Biochemist: The target is a bacterial BrnT family toxin: MPLTFEWDANKARTNLAKHGIGFEEASTVFGDNLSLTILDPLHSEMEDRFVTIGTSHRGKLLVVVHTERGENMRIISARPARRREQKSYEEKTSEIQ

The starting antibody Fv, numbered sequentially along each chain, is: VH: QVQLQESGPGLVKPSETLSLTCTVSGFSITDLTWHWVRQAPGKGLEWLGVIYYDGDAYYNTPFTSRLTISVDTSKNQFSLKLSSVTAADTAVYYCARRFNSRLDHWGQGTLVTVSS VL: EIVLTQSPDFQSVTPKEKVTITCRASQSVSDQFHWYQQKPDQSPKLLIKHALLLQSGIPSRFSGSGSGTDFTLTINSLEAEDAATYYCQQSYKYPFTFGQGTKLEIK

The two are predicted to dock like this:
């Protein structure tokens, strides 16, 4: 069974308009060997909320907010990484060279 | 339900190549990333490397010259080859799946003994 | 590489008692820190993820705490089935590294 993704269609449309990132592209971040998933305790009320930083199939470093239940992933938002997030990701990856 | 199973020869001669395969069932190997970890008898866990289905792989530094991890998507399998083995490579070898930064499913492990 | 140091190496305890196992990282790993349980002749099993969260199917007597460099696994009321070796692990950067293990015996 493949990894499955779900999202609210209206949120996907507004996210694309606001951030330029489609949720289909955002879902490809989860195939990045170097991706980092961080628990977001401030927004973990009914289901645990996570932030994943990773490179999409188009080579963009994205920040993806999602929840999980079993092996299903619900994408809440996605945006390009900011400088701090890029530096954090690059620090992690510099040890692999 | 996701299951991982290691397979391969349990005995390998010194200087030869150790070759193992992990068969994944209940989940597509084209999703997420796939890892090898080993454990020498009575010792702790040692991470060996990771692969994505497109062949992108990273290896632990001591193994970069000897280790190759590969994937066969048609069989839903990924494999390990470790060349020029010595007795120090005797260990239980585990395959594992990485999900959201953690290794959440492991194979049962297979013991490989390096001996003349 | 990031070194994880567990304490104690070994502990023998009576059922129903509380156990605390600690792990210290040689540098900050944020919440990229997990606990595994390994029973004799079995593969490791994910127990606590992201320092704080129970993996699905893990009894509530297990809990995790900490962030950065200092992490704790707590077993609140031990059961005989908890006899195992416990490993901490960081996923902050490659190579992934594990603590040396804490072997727990139940009297």
């Amino acid at each position: 069974m493949p990894l499955t993704f779900e999202w609210d269609a209206n949120k996907a449309r507004t996210n694309l308009a606001k951030h330029g990132i489609g949720f289909e592209e955002a879902s490809t971040v989860f195939g990045d060997n170097l991706s980092l998933t961080i628990l977001d305790p401030l927004h973990s009320e009914m289901e645990d909320r996570f932030v994943t930083i990773g490179t999409s199939h188009r080579g963009k470093l994205l920040v993806v907010v999602h929840t999980e239940r079993g092996e299903n992933m619900r994408i809440i938002s996605a945006r390009p990484a900011r400088r701090r997030e890029q530096k954090s990701y690059e620090e992690k990856t510099s040890e692999i060279q | 339900q996701v299951q991982l199973q290691e397979s391969g020869p349990g005995l390998v001669k010194p200087s030869e190549t150790l070759s193992l395969t992990c068969t994944v069932s209940g989940f597509s190997i084209t999703d997420l990333t796939w890892h090898w970890v080993r454990q020498a008898p009575g010792k702790g866990l040692e991470w060996l490397g990771v692969i994505y289905y497109d062949g992108d792989a990273y290896y632990n530094t001591p193994f970069t010259s000897r280790l190759t991890i590969s994937v066969d998507t048609s069989k839903n399998q990924f494999s390990l080859k470790l060349s020029s083995v010595t007795a120090a490579d005797t260990a239980v070898y585990y395959c594992a799946r990485r999900f959201n930064s953690r290794l959440d499913h492991w194979g049962q492990g297979t013991l490989v003994t390096v001996s003349s | 590489e990031i070194v994880l140091t567990q304490s104690p190496d070994f502990q023998s305890v009576t059922p129903k008692e509380k156990v605390t196992i600690t792990c210290r990282a040689s540098q900050s790993v944020s919440d990229q820190f997990h606990w595994y349980q390994q029973k004799p002749d079995q593969s490791p099993k994910l127990l606590i993820k992201h320092a704080l969260l129970l993996q699905s199917g893990i009894p509530s007597r297990f809990s995790g705490s900490g962030s950065g460099t200092d992490f704790t696994l707590t077993i609140n009321s031990l059961e005989a089935e908890d006899a195992a070796t416990y490993y901490c692990q960081q996923s902050y950067k490659y190579p992934f590294t594990f603590g040396q293990g804490t072997k727990l015996e139940i009297k």

Structural biologist: All structures and binding outcomes here are computed predictions, not measurements.

Biochemist: What does light Ser91 to Tyr do in CDR-L3?

Structural biologist: The modelled interface deteriorates sharply. Serine only grazes target Leu36, and the variant has no reliable pose. There may be too little room for a ring.

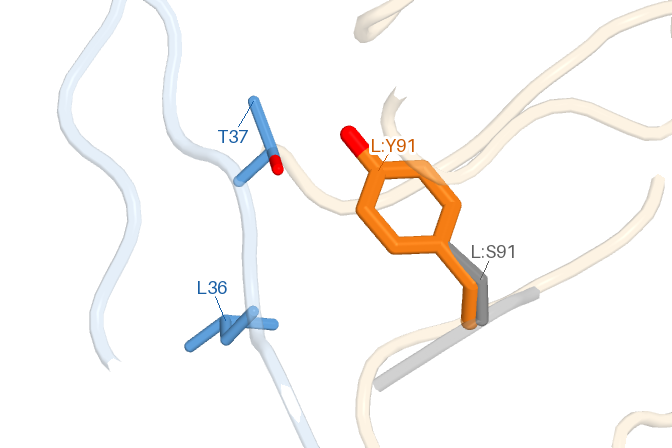
Light Ser91 to Tyr is overlaid on the earlier pose, with the old side chain gray, the new one orange, and target Leu36 and Thr37 blue. Only one of the repeated predictions is pictured each time, with dashes for its possible hydrogen bonds; the discussion ignores those that don't recur across predictions.

Biochemist: And heavy Phe27 to Tyr with heavy Arg98 to Leu?

Structural biologist: The interface deteriorates in the model, leaving the pose uncertain. Phe27 in CDR-H1 rests on target Leu3, while Arg98 in CDR-H3 hydrogen-bonds to target Asn33 and Ser35. Leucine's side chain cannot make those bonds, though either substitution could be responsible.

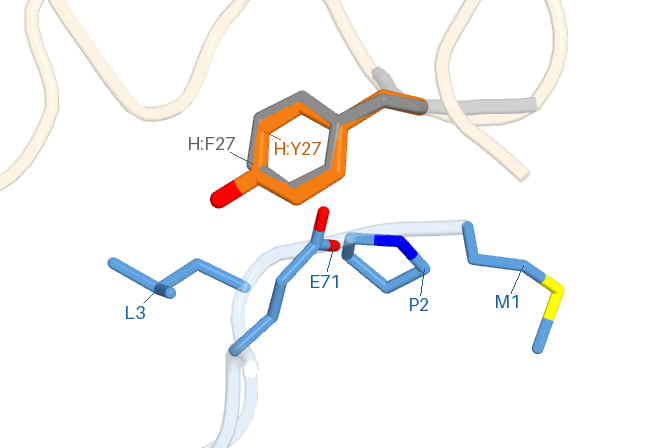
Heavy Phe27 to Tyr is overlaid near target Met1, Pro2 and Leu3.

Biochemist: What about heavy Arg97 to His?

Structural biologist: A large deterioration is predicted, with no dependable pose. This CDR-H3 arginine forms a salt bridge with target Glu71, which the shorter, mostly neutral histidine probably cannot maintain.

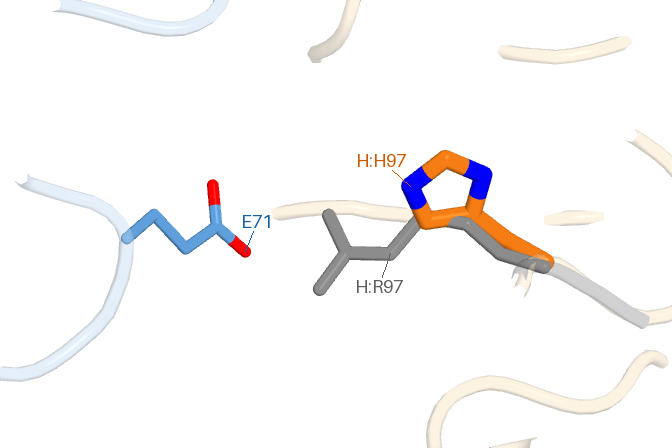
Heavy Arg97 to His is overlaid beside target Glu71.

Biochemist: How do heavy Ser28 to Ile and heavy Phe99 to Ile fare?

Structural biologist: Together they make the modelled interface deteriorate. Ser28 makes a backbone hydrogen bond with target Met1, and Phe99 in CDR-H3 lies against target Glu68 and Met73. Branched isoleucine may fit either site poorly, but its contacts are uncertain.

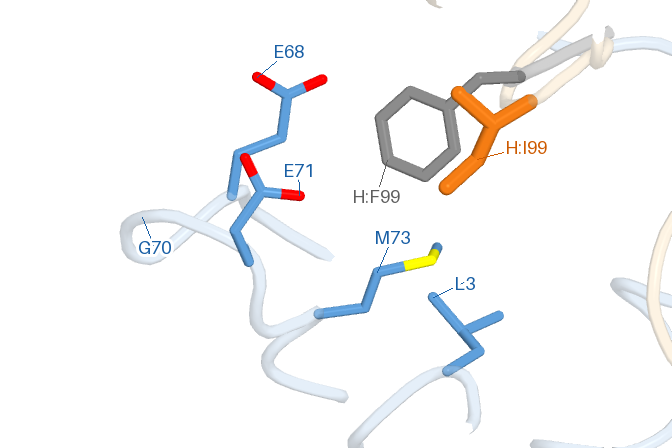
Heavy Phe99 to Ile appears with target Glu68, Glu71 and Met73.

Biochemist: What of heavy Leu32 to Tyr with light Gln32 to Glu?

Structural biologist: The modelled interface deteriorates greatly, and no clear pose emerges. Heavy Leu32 touches target Leu3; light Gln32 contacts target Leu36 and the Thr37 backbone. Added bulk and added charge cannot be separated here.

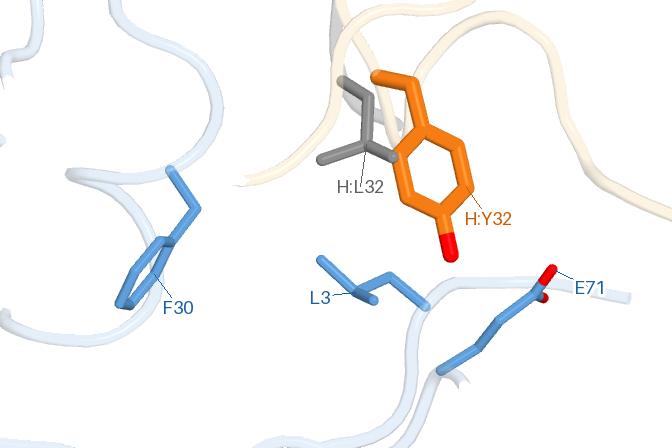
Heavy Leu32 to Tyr is overlaid near target Leu3, Phe30 and Glu71.

Biochemist: And light Ser30 to Tyr with light Gln32 to Glu, both in CDR-L1?

Structural biologist: The modelled interface improves, making this the current lead. Ser30 has no steady contact, whereas tyrosine brushes target Glu91. Glu32 keeps the backbone bond to target Thr37 and adds a salt bridge to target Lys92. CDR-H1 also trades contacts with target Met1 and Pro2 for Thr4. Neither substitution earns sole credit, but tolerance of glutamate here suggests heavy Tyr32 hurt the previous variant.

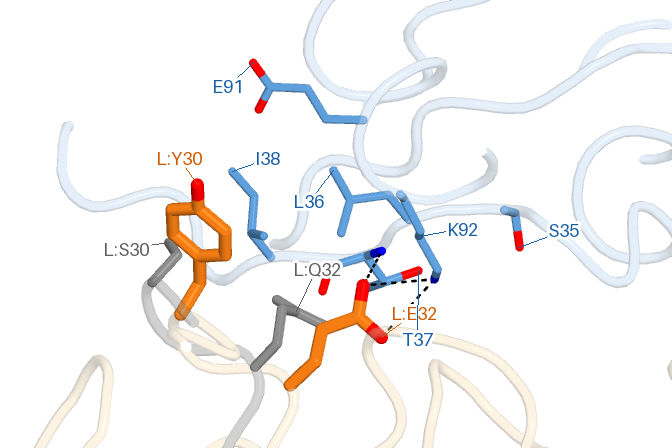
Light Ser30 to Tyr and Gln32 to Glu appear with target Leu36, Thr37, Glu91 and Lys92.

Biochemist: What follows from heavy Phe99 to Trp with light Leu53 to Met?

Structural biologist: Against the current lead, the predicted interface deteriorates severely. Phe99 fits against target Glu68, Glu71 and Met73, and Leu53 in CDR-L2 against target Asp48 and Phe50. A larger ring or longer chain may disturb that fit, although the new pose is unreliable.

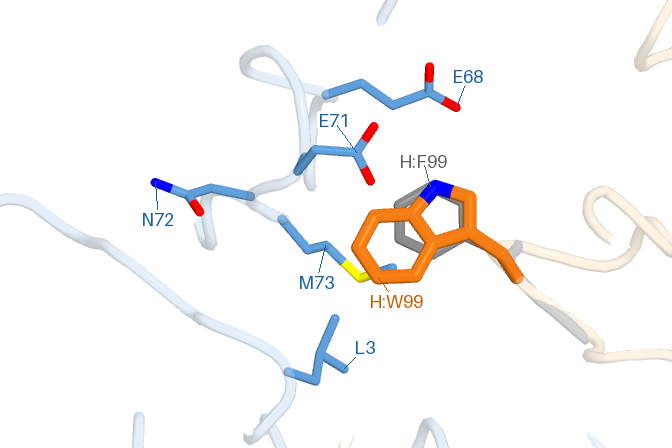
Heavy Phe99 to Trp is shown with target Glu68, Glu71 and Met73.

Biochemist: How about heavy Tyr58 to His with light Glu32 to Gln?

Structural biologist: The modelled interface deteriorates. In CDR-H2, histidine keeps contact with target Ile96 but loses Asn33 and Leu34. Glutamine retains the bond to target Thr37 but gives up the Lys92 salt bridge. Either loss could outweigh the contacts gained elsewhere.

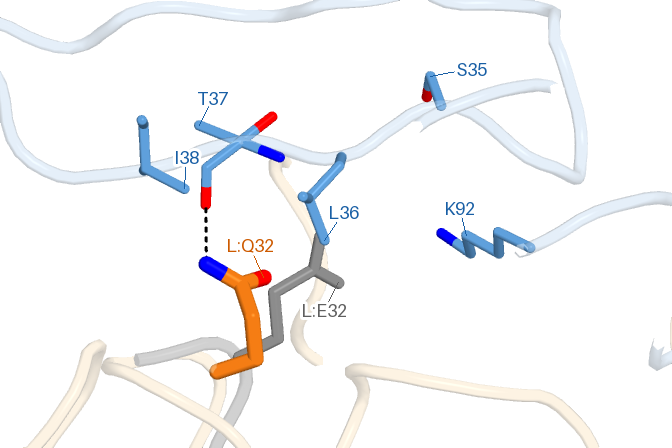
Light Glu32 to Gln appears with target Leu36, Thr37 and Lys92.

Biochemist: And heavy Asn100 to Phe with light Leu53 to Arg?

Structural biologist: That pair brings a steep predicted deterioration and no trustworthy pose. Asn100 hydrogen-bonds to target Glu68, which a phenyl ring cannot do. Arginine would put charge where Leu53 meets target Phe50, perhaps unfavorably despite nearby target Asp48.

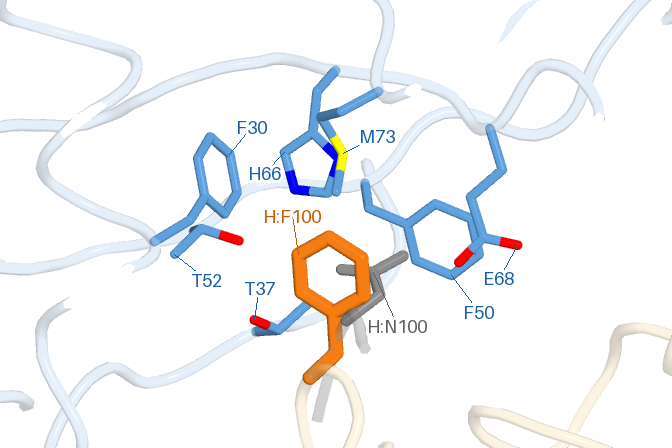
Heavy Asn100 to Phe is drawn with target Phe50, Glu68 and Met73.

Biochemist: What do heavy Ser101 to Asn and light Gln27 to Arg do?

Structural biologist: The modelled interface is essentially unchanged, so the current lead stays. Asn101 swaps serine's hydrogen bond with target Thr37 for one to the target's Ser35 backbone. Arg27 forms a salt bridge with target Glu95, where glutamine has no steady partner. The contacts don't explain the lack of gain.

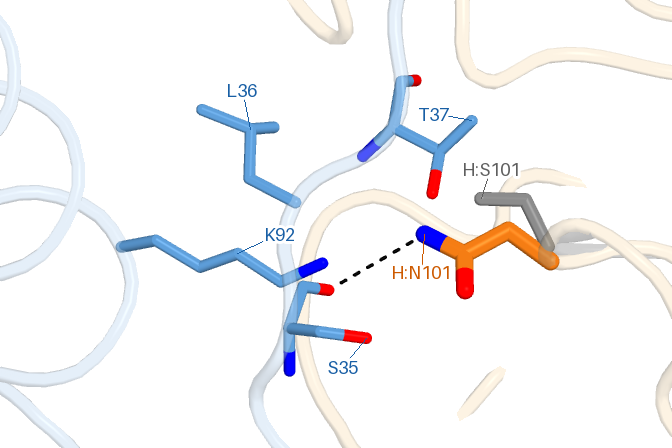
Heavy Ser101 to Asn appears with target Ser35, Leu36 and Thr37.

Biochemist: What about light Tyr92 to Asn with light Tyr94 to Arg?

Structural biologist: In the prediction, the interface deteriorates markedly and the pose is unresolved. Tyr92 lies against target Leu36 and Lys92, and Tyr94 against target Asn33, Leu34 and Ile96. Removing both rings probably costs CDR-L3 useful packing surface.

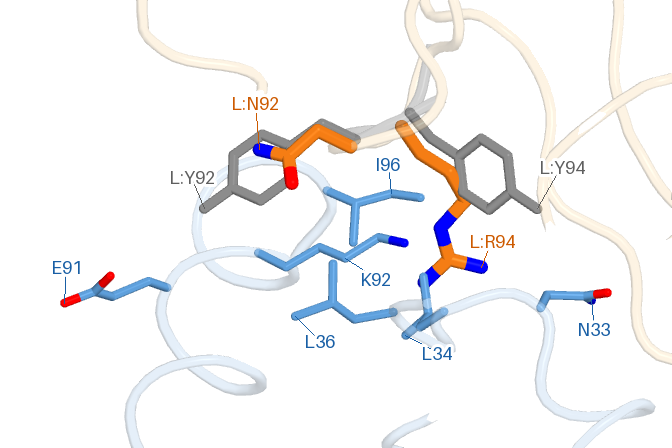
Light Tyr92 to Asn and Tyr94 to Arg are overlaid near target Asn33, Leu34, Leu36 and Lys92.

Biochemist: And heavy Arg97 to His with heavy Arg98 to Trp?

Structural biologist: The modelled interface deteriorates heavily, without a credible pose. Replacing Arg98 removes a like charge near target Lys92 but risks its bonds to the target backbone at Asn33 and Ser35. His97 is already damaging alone, so tryptophan's share is unclear.

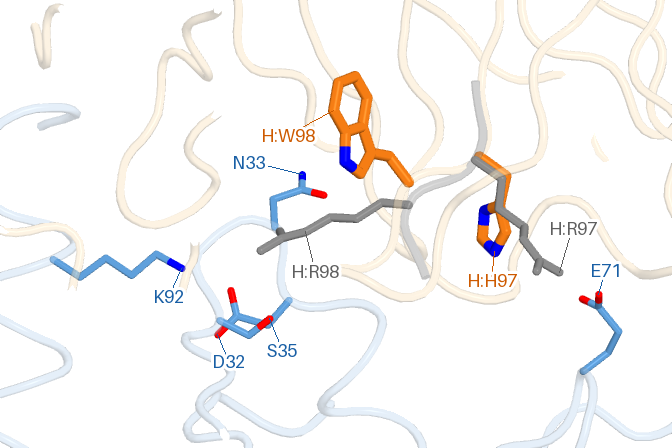
Heavy Arg97 to His and Arg98 to Trp are overlaid near target Asn33, Ser35, Glu71 and Lys92.

Biochemist: How does heavy Arg97 to Met with light Asp31 to Gly turn out?

Structural biologist: The predicted deterioration is again large, and the placement doubtful. Methionine lacks the charge to pair with target Glu71. Asp31 touches target Ile38 and bonds to the target's Leu39 backbone, so glycine may add to the damage.

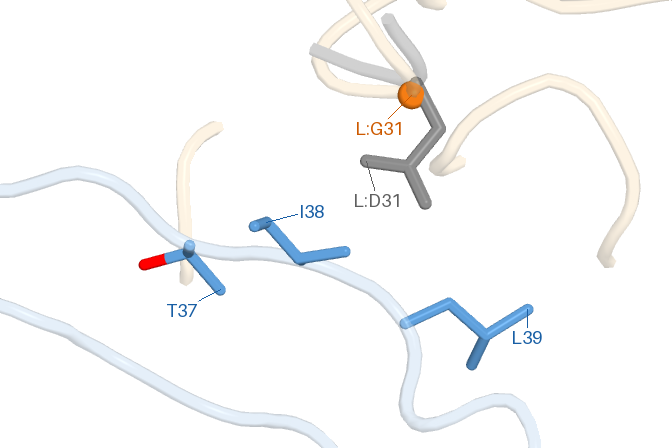
Light Asp31 to Gly is shown with target Thr37, Ile38 and Leu39.

Biochemist: What does light His50 to Asp do?

Structural biologist: It makes the modelled interface deteriorate sharply. This CDR-L2 histidine leans on target Phe50. The new contacts are uncertain, but burying a carboxylate against that ring is likely costly.

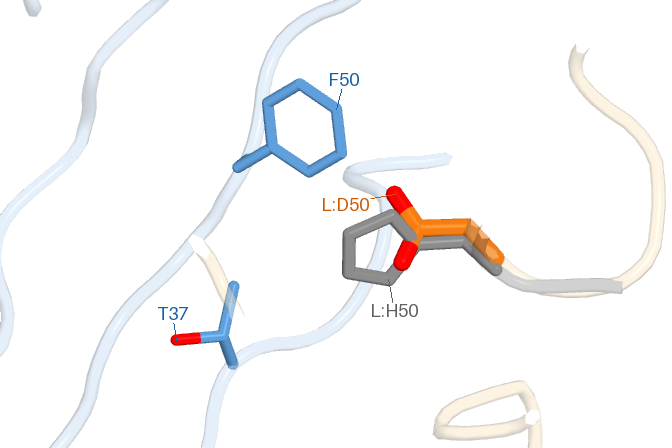
Light His50 to Asp is overlaid beside target Thr37 and Phe50.

Biochemist: And light Asp31 to Thr?

Structural biologist: The modelled interface improves, and this variant becomes the current lead. Threonine keeps the backbone bond to target Leu39 and now rests against it instead of target Ile38. Light Leu52 also reaches that leucine, and CDR-H1 returns to target Met1 and Pro2. A neutral, methyl-bearing side chain plausibly suits this hydrophobic stretch better than aspartate.

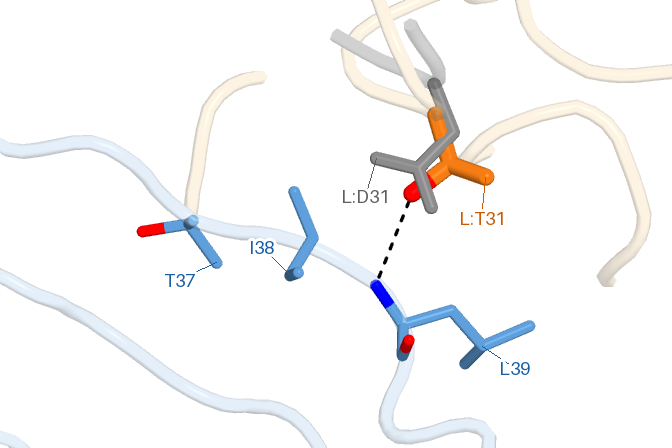
Light Asp31 to Thr appears with target Thr37, Ile38 and Leu39.

Biochemist: What about heavy Asp31 to Ser with light Lys93 to Arg?

Structural biologist: The interface improves in the model, and both are kept. Serine preserves the backbone bond to target Leu3 and adds contact with target Pro2. Arginine retains lysine's links to target Glu91 and Glu95 while adding a bond to the target's Lys92 backbone. Its broad guanidinium group may help, though neither substitution is isolated.

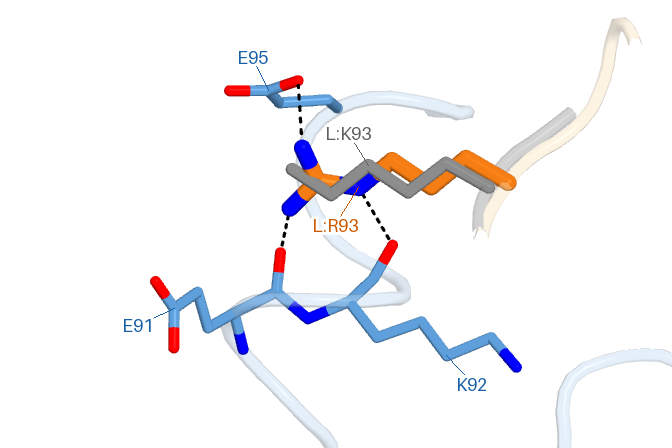
Light Lys93 to Arg is drawn with target Glu91, Lys92 and Glu95.

Biochemist: Which design is best overall?

Structural biologist: The one combining heavy Ser31 with light Tyr30, Thr31, Glu32 and Arg93. Its modelled interface is confidently placed and greatly improved over the start: VH: QVQLQESGPGLVKPSETLSLTCTVSGFSITSLTWHWVRQAPGKGLEWLGVIYYDGDAYYNTPFTSRLTISVDTSKNQFSLKLSSVTAADTAVYYCARRFNSRLDHWGQGTLVTVSS VL: EIVLTQSPDFQSVTPKEKVTITCRASQSVYTEFHWYQQKPDQSPKLLIKHALLLQSGIPSRFSGSGSGTDFTLTINSLEAEDAATYYCQQSYRYPFTFGQGTKLEIK

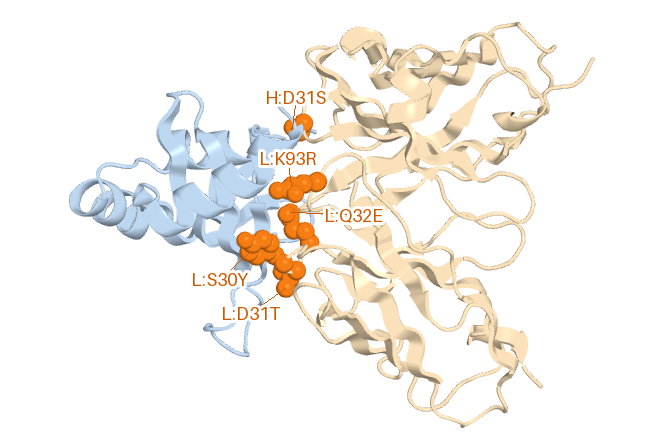
The final complex shows the target pale blue, the binder pale orange, and side chains differing from the start as orange spheres.

Biochemist: So what does this target want from a binder?

Structural biologist: The predictions favor complementary charges: heavy Arg97 at target Glu71, heavy Arg102 and light Lys49 at target Glu68, and light Glu32 and Arg93 at the target helix bearing Lys92 and Glu95. They favor hydrogen bonds to exposed target backbone, from light Glu32 at Thr37 and from small polar residues, light Thr31 and heavy Ser31, at Leu39 and Leu3. Rings cover the hydrophobic patches: heavy Phe27 on target Leu3, heavy Phe99 on target Met73, light His50 on target Phe50, and light Tyr30 and Tyr92 on target Leu36.

They disfavor losing the charge at heavy 97, a bulky ring at light 91, and aspartate at light 50. Less certainly, because those substitutions come in pairs, they discourage enlarging heavy Leu32 or replacing heavy Arg98, Phe99 and Asn100, or light Leu53, Tyr92 and Tyr94.